# Mutating a minibinder against Ephrin-A1

The target was the Ephrin RBD domain of Ephrin-A1 from *Xenopus laevis*.

Target sequence: ERHIVFWNSSNYRFMQEDYTVQVQLNDYLDIVCPYYEEGSVAGHTVERYTLFLVDYEEYETCKPKSKDQVRWECNKPFAPHGPEKFCEKFQKFTPFTLGTEFREGRTYYYISKPIHYHGETCMRLRVHVSGRT

Starting binder sequence: SEQARRDRRARRRSQRAVKRLIRAHEAGDARRHDRLYRQFERLAEEIAKVASPEVVRRVQWMLNVPAQLRAELAQ

Predicted starting complex, target first:
Amino acid sequence: ERHIVFWNSSNYRFMQEDYTVQVQLNDYLDIVCPYYEEGSVAGHTVERYTLFLVDYEEYETCKPKSKDQVRWECNKPFAPHGPEKFCEKFQKFTPFTLGTEFREGRTYYYISKPIHYHGETCMRLRVHVSGRT
Amino acid sequence: SEQARRDRRARRRSQRAVKRLIRAHEAGDARRHDRLYRQFERLAEEIAKVASPEVVRRVQWMLNVPAQLRAELAQ
């Protein structure tokens, strides 16, 4: 099971404060970064974002407490082979993973901040993890 | 503070407005979307008089994407 989020200010779902993606344990979320063909951008600012995995307080205020919470960076909007994609797997801890442990029944929070003011100042996403039936 | 109260009210009103617009878009109801969009424009003007600059900027962003959705429905 794969889920997709287009991380740009044209995705109207980000305008709703409660934008939530429902996933099951061991599902994947693909975050698609802003992407433009050179010469096709006709009059709006090219978007670049730093993405953070945060707690609820940081999500509500849209202010990450530490630079160590950077999860992904969307900073190649003209990549020749298509948009940057970052894949998150919602799995429990194992001794061999370097990633965050995800548990069923919990909600995880992502926010973004624009790089060098190129983009929307705050976008927020909830990911709710359920167990398999 | 009074400014925080104004900002909270603006956020609630704009959230209701944008949700109604998105529902009209998803239903393919171009005439309802047009009416709601004009109502949201008026609300945005009211908000610009009383809300903080951050709230005003966010509401203007919330108007821009529904304008494109409105154009798509007119086709």
């Amino acid at each position: 099971e794969r889920h997709i989020v287009f991380w740009n200010s044209s995705n109207y779902r980000f305008m709703q404060e409660d934008y939530t993606v429902q996933v099951q344990l061991n599902d994947y979320l693909d975050i698609v970064c802003p992407y433009y063909e050179e010469g096709s951008v006709a009059g709006h600012t090219v978007e670049r974002y730093t993405l953070f995995l945060v707690d609820y307080e940081e999500y509500e205020t849209c202010k990450p407490k530490s630079k160590d919470q950077v999860r992904w960076e969307c900073n190649k909007p003209f990549a020749p082979h298509g948009p940057e994609k970052f894949c998150e797997k919602f799995q429990k801890f194992t001794p061999f993973t370097l990633g965050t442990e995800f548990r069923e029944g919990r909600t995880y929070y992502y926010i973004s901040k624009p790089i060098h003011y190129h983009g929307e100042t705050c976008m927020r996403l909830r990911v709710h993890v359920s167990g398999r039936t | 503070s009074e400014q925080a109260r104004r900002d909270r009210r603006a956020r609630r009103r704009s959230q209701r407005a944008v949700k109604r617009l998105i529902r009209a878009h998803e239903a393919g109801d171009a005439r309802r979307h047009d009416r709601l969009y004009r109502q949201f424009e008026r609300l945005a003007e009211e908000i610009a008089k009383v809300a903080s600059p951050e709230v005003v900027r966010r509401v203007q962003w919330m108007l821009n994407v529904p304008a494109q959705l409105r154009a798509e429905l007119a086709q």

All structures and changes in binding described here were computed, not measured.

## Trial 1: H25F

His25, on binder helix 1, had no consistent contact with the target. Compared with the starting template, H25F produced about the same predicted binding, and was not kept. The mutant could not be placed reliably on the target, so the new ring's contacts were uncertain.

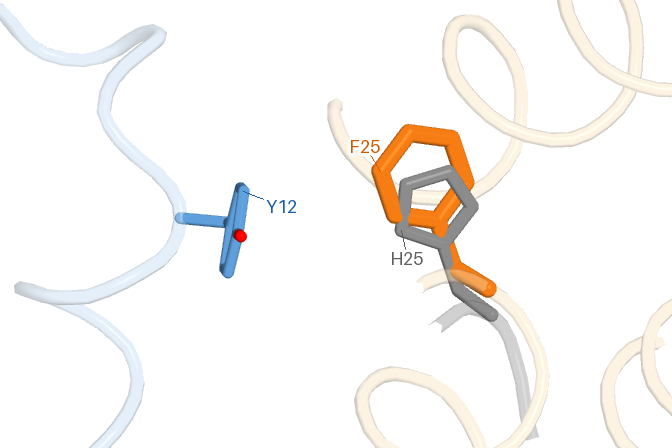
H25F near target Tyr12, with the old side chain in gray, the new one in orange and the target residue in blue. These views use one predicted model apiece and draw its polar contacts as dashes; the description keeps to bonds found in a majority of the models.

## Trial 2: W61K

Trp61, on binder helix 3, hydrogen-bonded to the backbone of target Ser9 and lay against Ser9, Phe14, Met15 and Glu120. In the modelled complex, W61K sharply reduced affinity and was discarded. No dependable binding mode emerged, probably because a flexible, charged lysine could not replace a broad ring on this partly nonpolar surface.

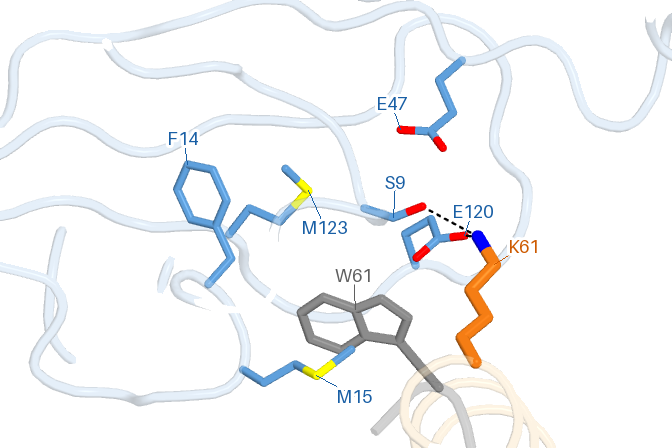
W61K among target residues including Ser9, Phe14, Met15 and Glu120.

## Trial 3: H33F

His33, on binder helix 2, made no persistent contact with the target. For predicted binding, H33F was beneficial, and the mutant became the template.

Phe33 did not engage the target either, so direct contacts did not explain the gain. A more hydrophobic ring may have steadied the binder's helices or adjusted how they met the target.

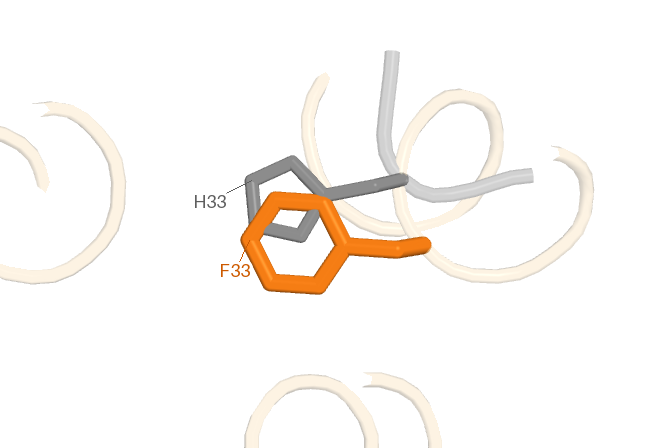
H33F, with no target residue near enough to draw.

## Trial 4: K19Q

Lys19, on binder helix 1, rested against target Gln16 and formed a salt bridge with Asp18. Relative to the template, K19Q gave looser predicted binding and was dropped.

Gln19 only grazed target Gln16, and binder Arg11 lost its salt bridge to target Glu17. Removing the charge opposite target Asp18 likely cost more than new contacts elsewhere returned.

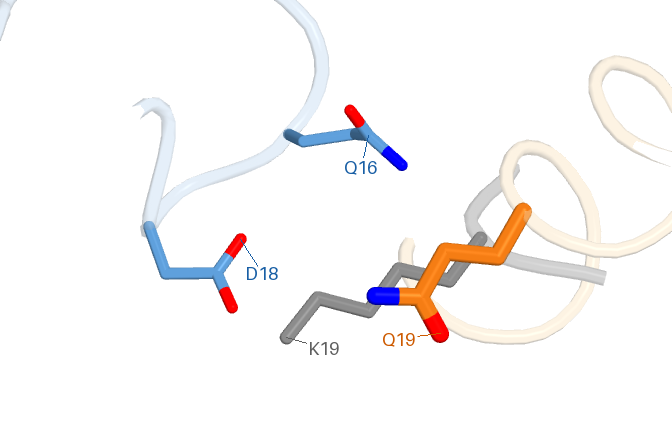
K19Q beside target Gln16 and Asp18.

## Trial 5: W61Y

This mutation put tyrosine where binder Trp61 spanned target Ser9, Phe14, Met15 and Glu120. W61Y was predicted to be strongly affinity-reducing, and the template stood.

The mutant's position on the target was uncertain. Aromatic character alone was apparently insufficient: tyrosine has a smaller ring, and its hydroxyl is unlikely to reproduce the geometry of the indole hydrogen bond.

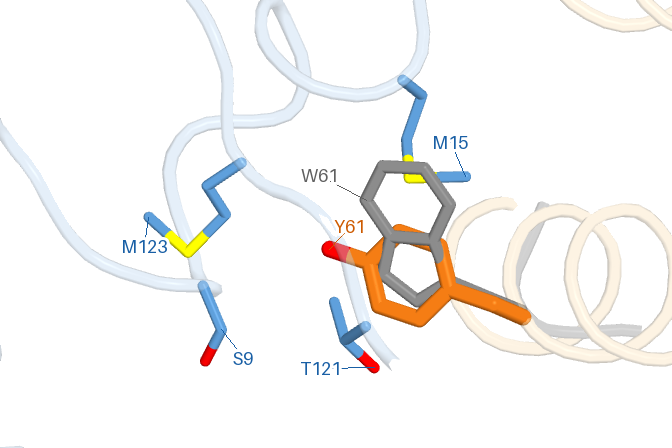
W61Y with target Ser9, Met15, Thr121 and Met123, the old binder superimposed on the new pose.

## Trial 6: W61V

Here a small, branched hydrophobe replaced binder Trp61, the hydrogen-bond partner of target Ser9. For computed binding, W61V was very harmful and was set aside.

Again there was no trustworthy pose. Together, the substitutions suggested that this site needed the indole's size, its hydrogen-bond donor, or both.

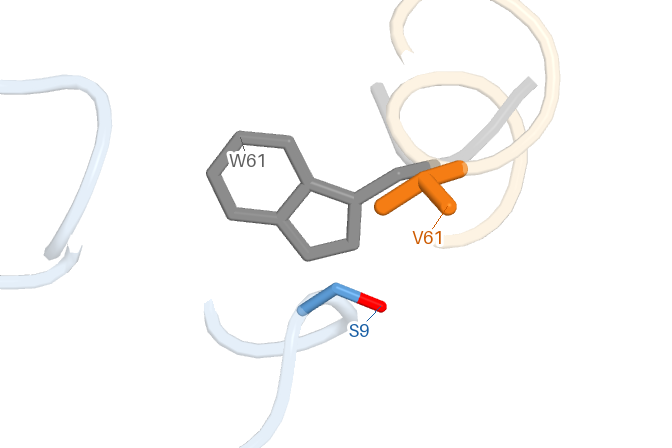
W61V near target Ser9, with the old binder overlaid on the new pose.

## Trial 7: M62E

Met62, on binder helix 3, sat against target Met15. Compared with the template, M62E produced far looser predicted binding, so methionine stayed.

The complex was too uncertain to assign new contacts. Target Met15 had been surrounded by nonpolar binder side chains, and burying a carboxylate among them probably carried a heavy desolvation cost.

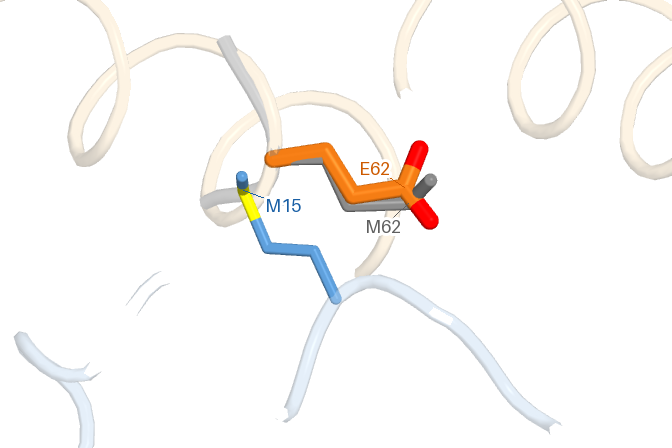
M62E next to target Met15.

## Trial 8: R57A

In the template, Arg57 on binder helix 3 formed a salt bridge with target Glu120 and a hydrogen bond with Thr121. The R57A variant had reduced modelled affinity and was not retained.

Ala57 held neither partner. Binder Arg58 also switched its salt bridge from target Glu120 to Glu17, while binder Glu26 lost its bridge to target Arg13. Arg57 may therefore have helped align a wider set of charge pairs.

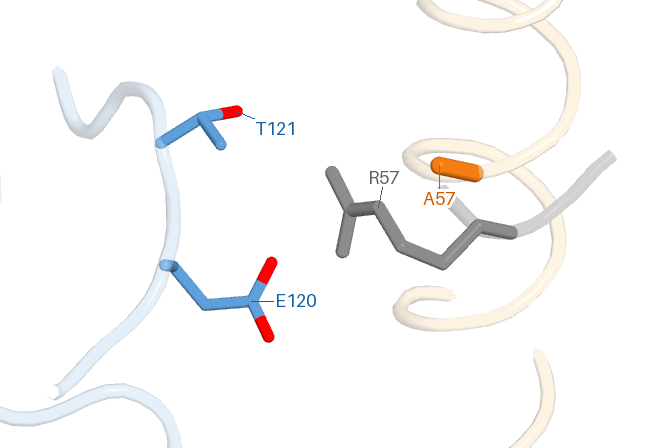
R57A opposite target Glu120 and Thr121.

## Trial 9: V65L

Val65, on binder helix 3, fitted against target Ser10, Tyr12 and Met15. V65L was harmful to predicted binding, and valine was kept.

Leu65 touched target Tyr12 and Met15 but no longer Ser10. Although some contacts appeared elsewhere, binder Arg58 and Trp61 lost interactions with target Glu120. The longer side chain probably nudged helix 3 out of a snug fit.

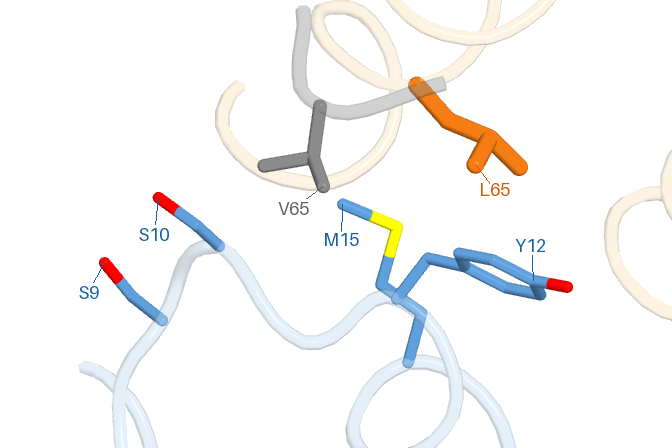
V65L among target Ser9, Ser10, Tyr12 and Met15.

## Trial 10: R57N

A neutral amide replaced binder Arg57, the partner of target Glu120 and Thr121. Against the template, R57N gave looser computed binding and was dropped.

Asn57 merely brushed target Thr121. As with alanine, the salt bridges from binder Arg58 to target Glu120 and from binder Glu26 to target Arg13 disappeared. Polarity seemed no substitute for arginine's reach and charge.

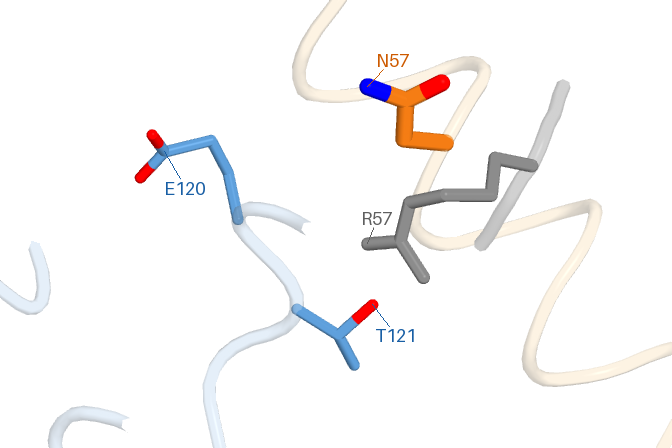
R57N beside target Glu120 and Thr121.

## Trial 11: K19S

Serine took the place of binder Lys19, which had reached along target Gln16 to pair with Asp18. In the complex, K19S was predicted to lower affinity, and the template was unchanged.

Ser19 made only glancing contact with target Gln16, and binder Arg11 again let go of target Glu17. Both neutral replacements had lost the bridge to target Asp18, pointing to the positive charge as the useful feature.

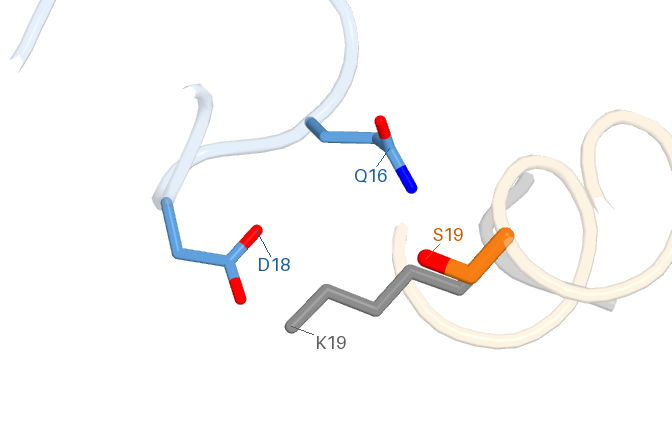
K19S with target Gln16 and Asp18.

## Trial 12: H25F

In the template carrying Phe33, binder His25 lay against target Tyr12. This time H25F was highly beneficial for predicted binding, and the double mutant became the template.

Phe25 met the same tyrosine, plausibly offering better nonpolar packing at a lower desolvation cost. The background differed from trial 1 only by H33F, so the benefit depended on that mutation. Phe33 may have brought position 25 into useful contact with the target.

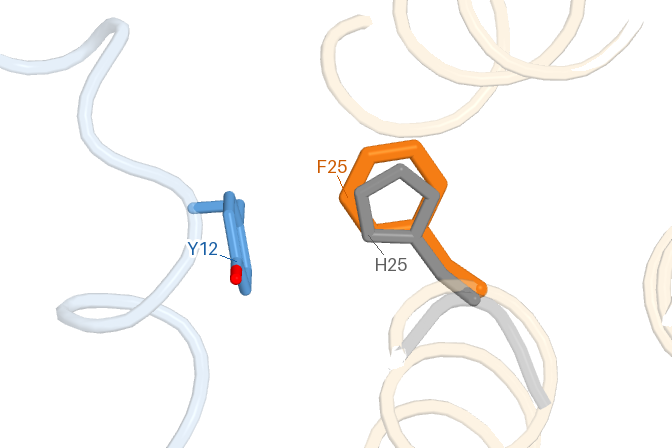
H25F alongside target Tyr12.

## Trial 13: E54R

Glu54, on binder helix 3, only skimmed target Thr121. Compared with the template, E54R produced slightly looser predicted binding and was not adopted.

Arg54 found no lasting partner on the target, and the distant bridge from binder Glu26 to target Arg13 was lost. Local contacts offered little explanation for this small difference.

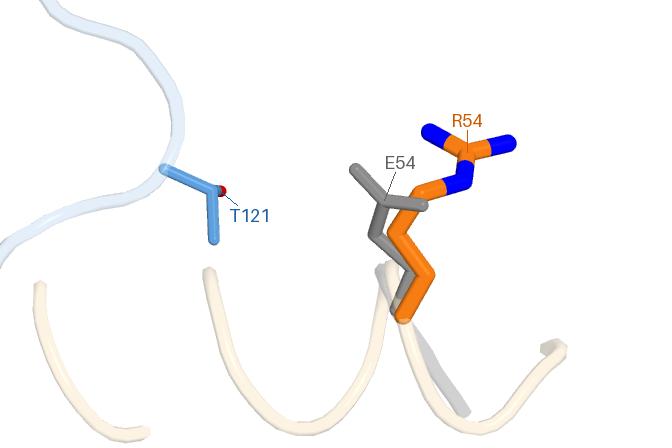
E54R near target Thr121.

## Trial 14: F25M

Phe25, on binder helix 1, leaned on target Tyr12. In the modelled complex, F25M was roughly affinity-neutral, so phenylalanine remained.

Met25 preserved the tyrosine contact, although binder Arg11 lost its salt bridges to target Glu17 and Glu60. Position 25 apparently needed hydrophobic bulk more than an aromatic ring as such.

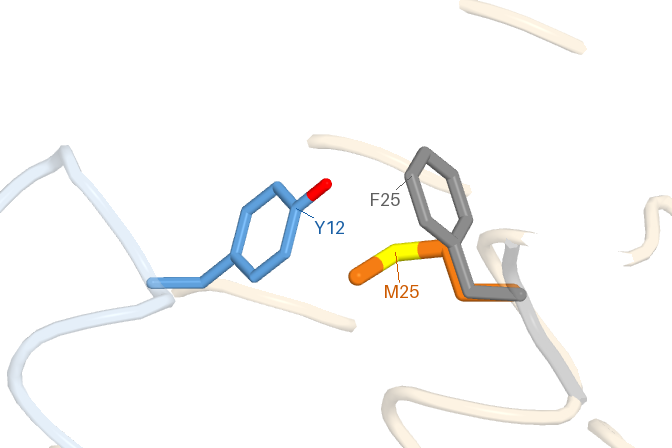
F25M beside target Tyr12.

## Trial 15: P66A

Pro66, within binder helix 3, contacted target Met15. For predicted binding, P66A was beneficial, and it was carried forward.

Ala66 scarcely reached target Met15, but binder Ile22 gained contact with that methionine, while binder Val65 lost target Ser10. Proline lacks the backbone NH used in helical hydrogen bonding, so alanine may have regularized the helix and let the neighboring side chains settle.

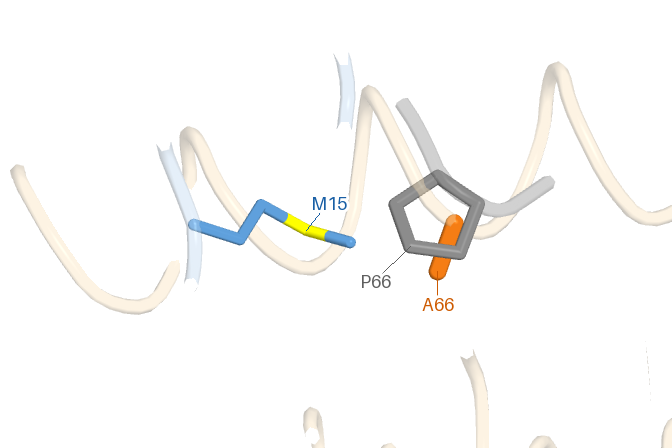
P66A next to target Met15.

## The final design and what the target favors

The best design carried H25F, H33F and P66A. It was predicted to bind far better than the starting binder, with a confidently modelled interface.

Final binder sequence: SEQARRDRRARRRSQRAVKRLIRAFEAGDARRFDRLYRQFERLAEEIAKVASPEVVRRVQWMLNVAAQLRAELAQ

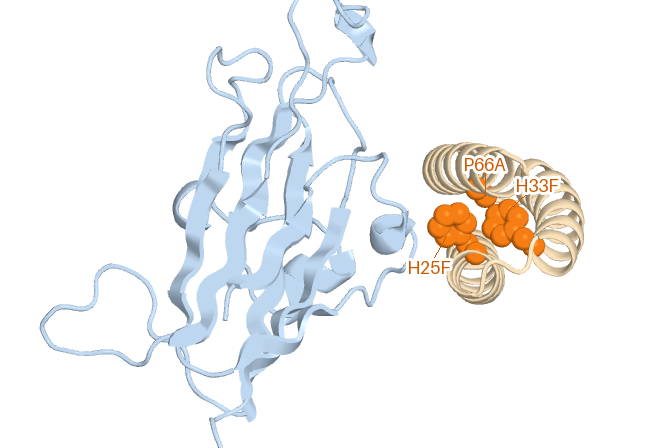
The final complex, with the target in pale blue, the binder in pale orange and the mutated side chains as orange spheres.

The predictions favored a hydrophobic face, built from binder helices 1 and 3, around target Tyr12 and Met15. Binder Val18, Ile22, Trp61, Met62 and Val65 enclosed the methionine, while binder Ile22, Phe25, Val65 and Leu69 covered the tyrosine. Among the residues tried, position 61 needed tryptophan, 62 preferred nonpolar methionine, and 65 compact valine. With Phe33 present away from the interface, either phenylalanine or methionine suited position 25, and alanine was preferred to proline at 66.

Around that core, the predictions favored long, positive side chains facing target acids: binder Lys19 toward Asp18, and binder Arg57 toward Glu120, although Arg57 was not among the final model's steady contacts. Binder Arg11, Gln15, Glu26 and Arg58 supplied further polar contacts but were never mutated. The changes to avoid, by these predictions, were replacing Trp61, putting an acid at 62, lengthening Val65 to leucine, and neutralizing Lys19 or Arg57.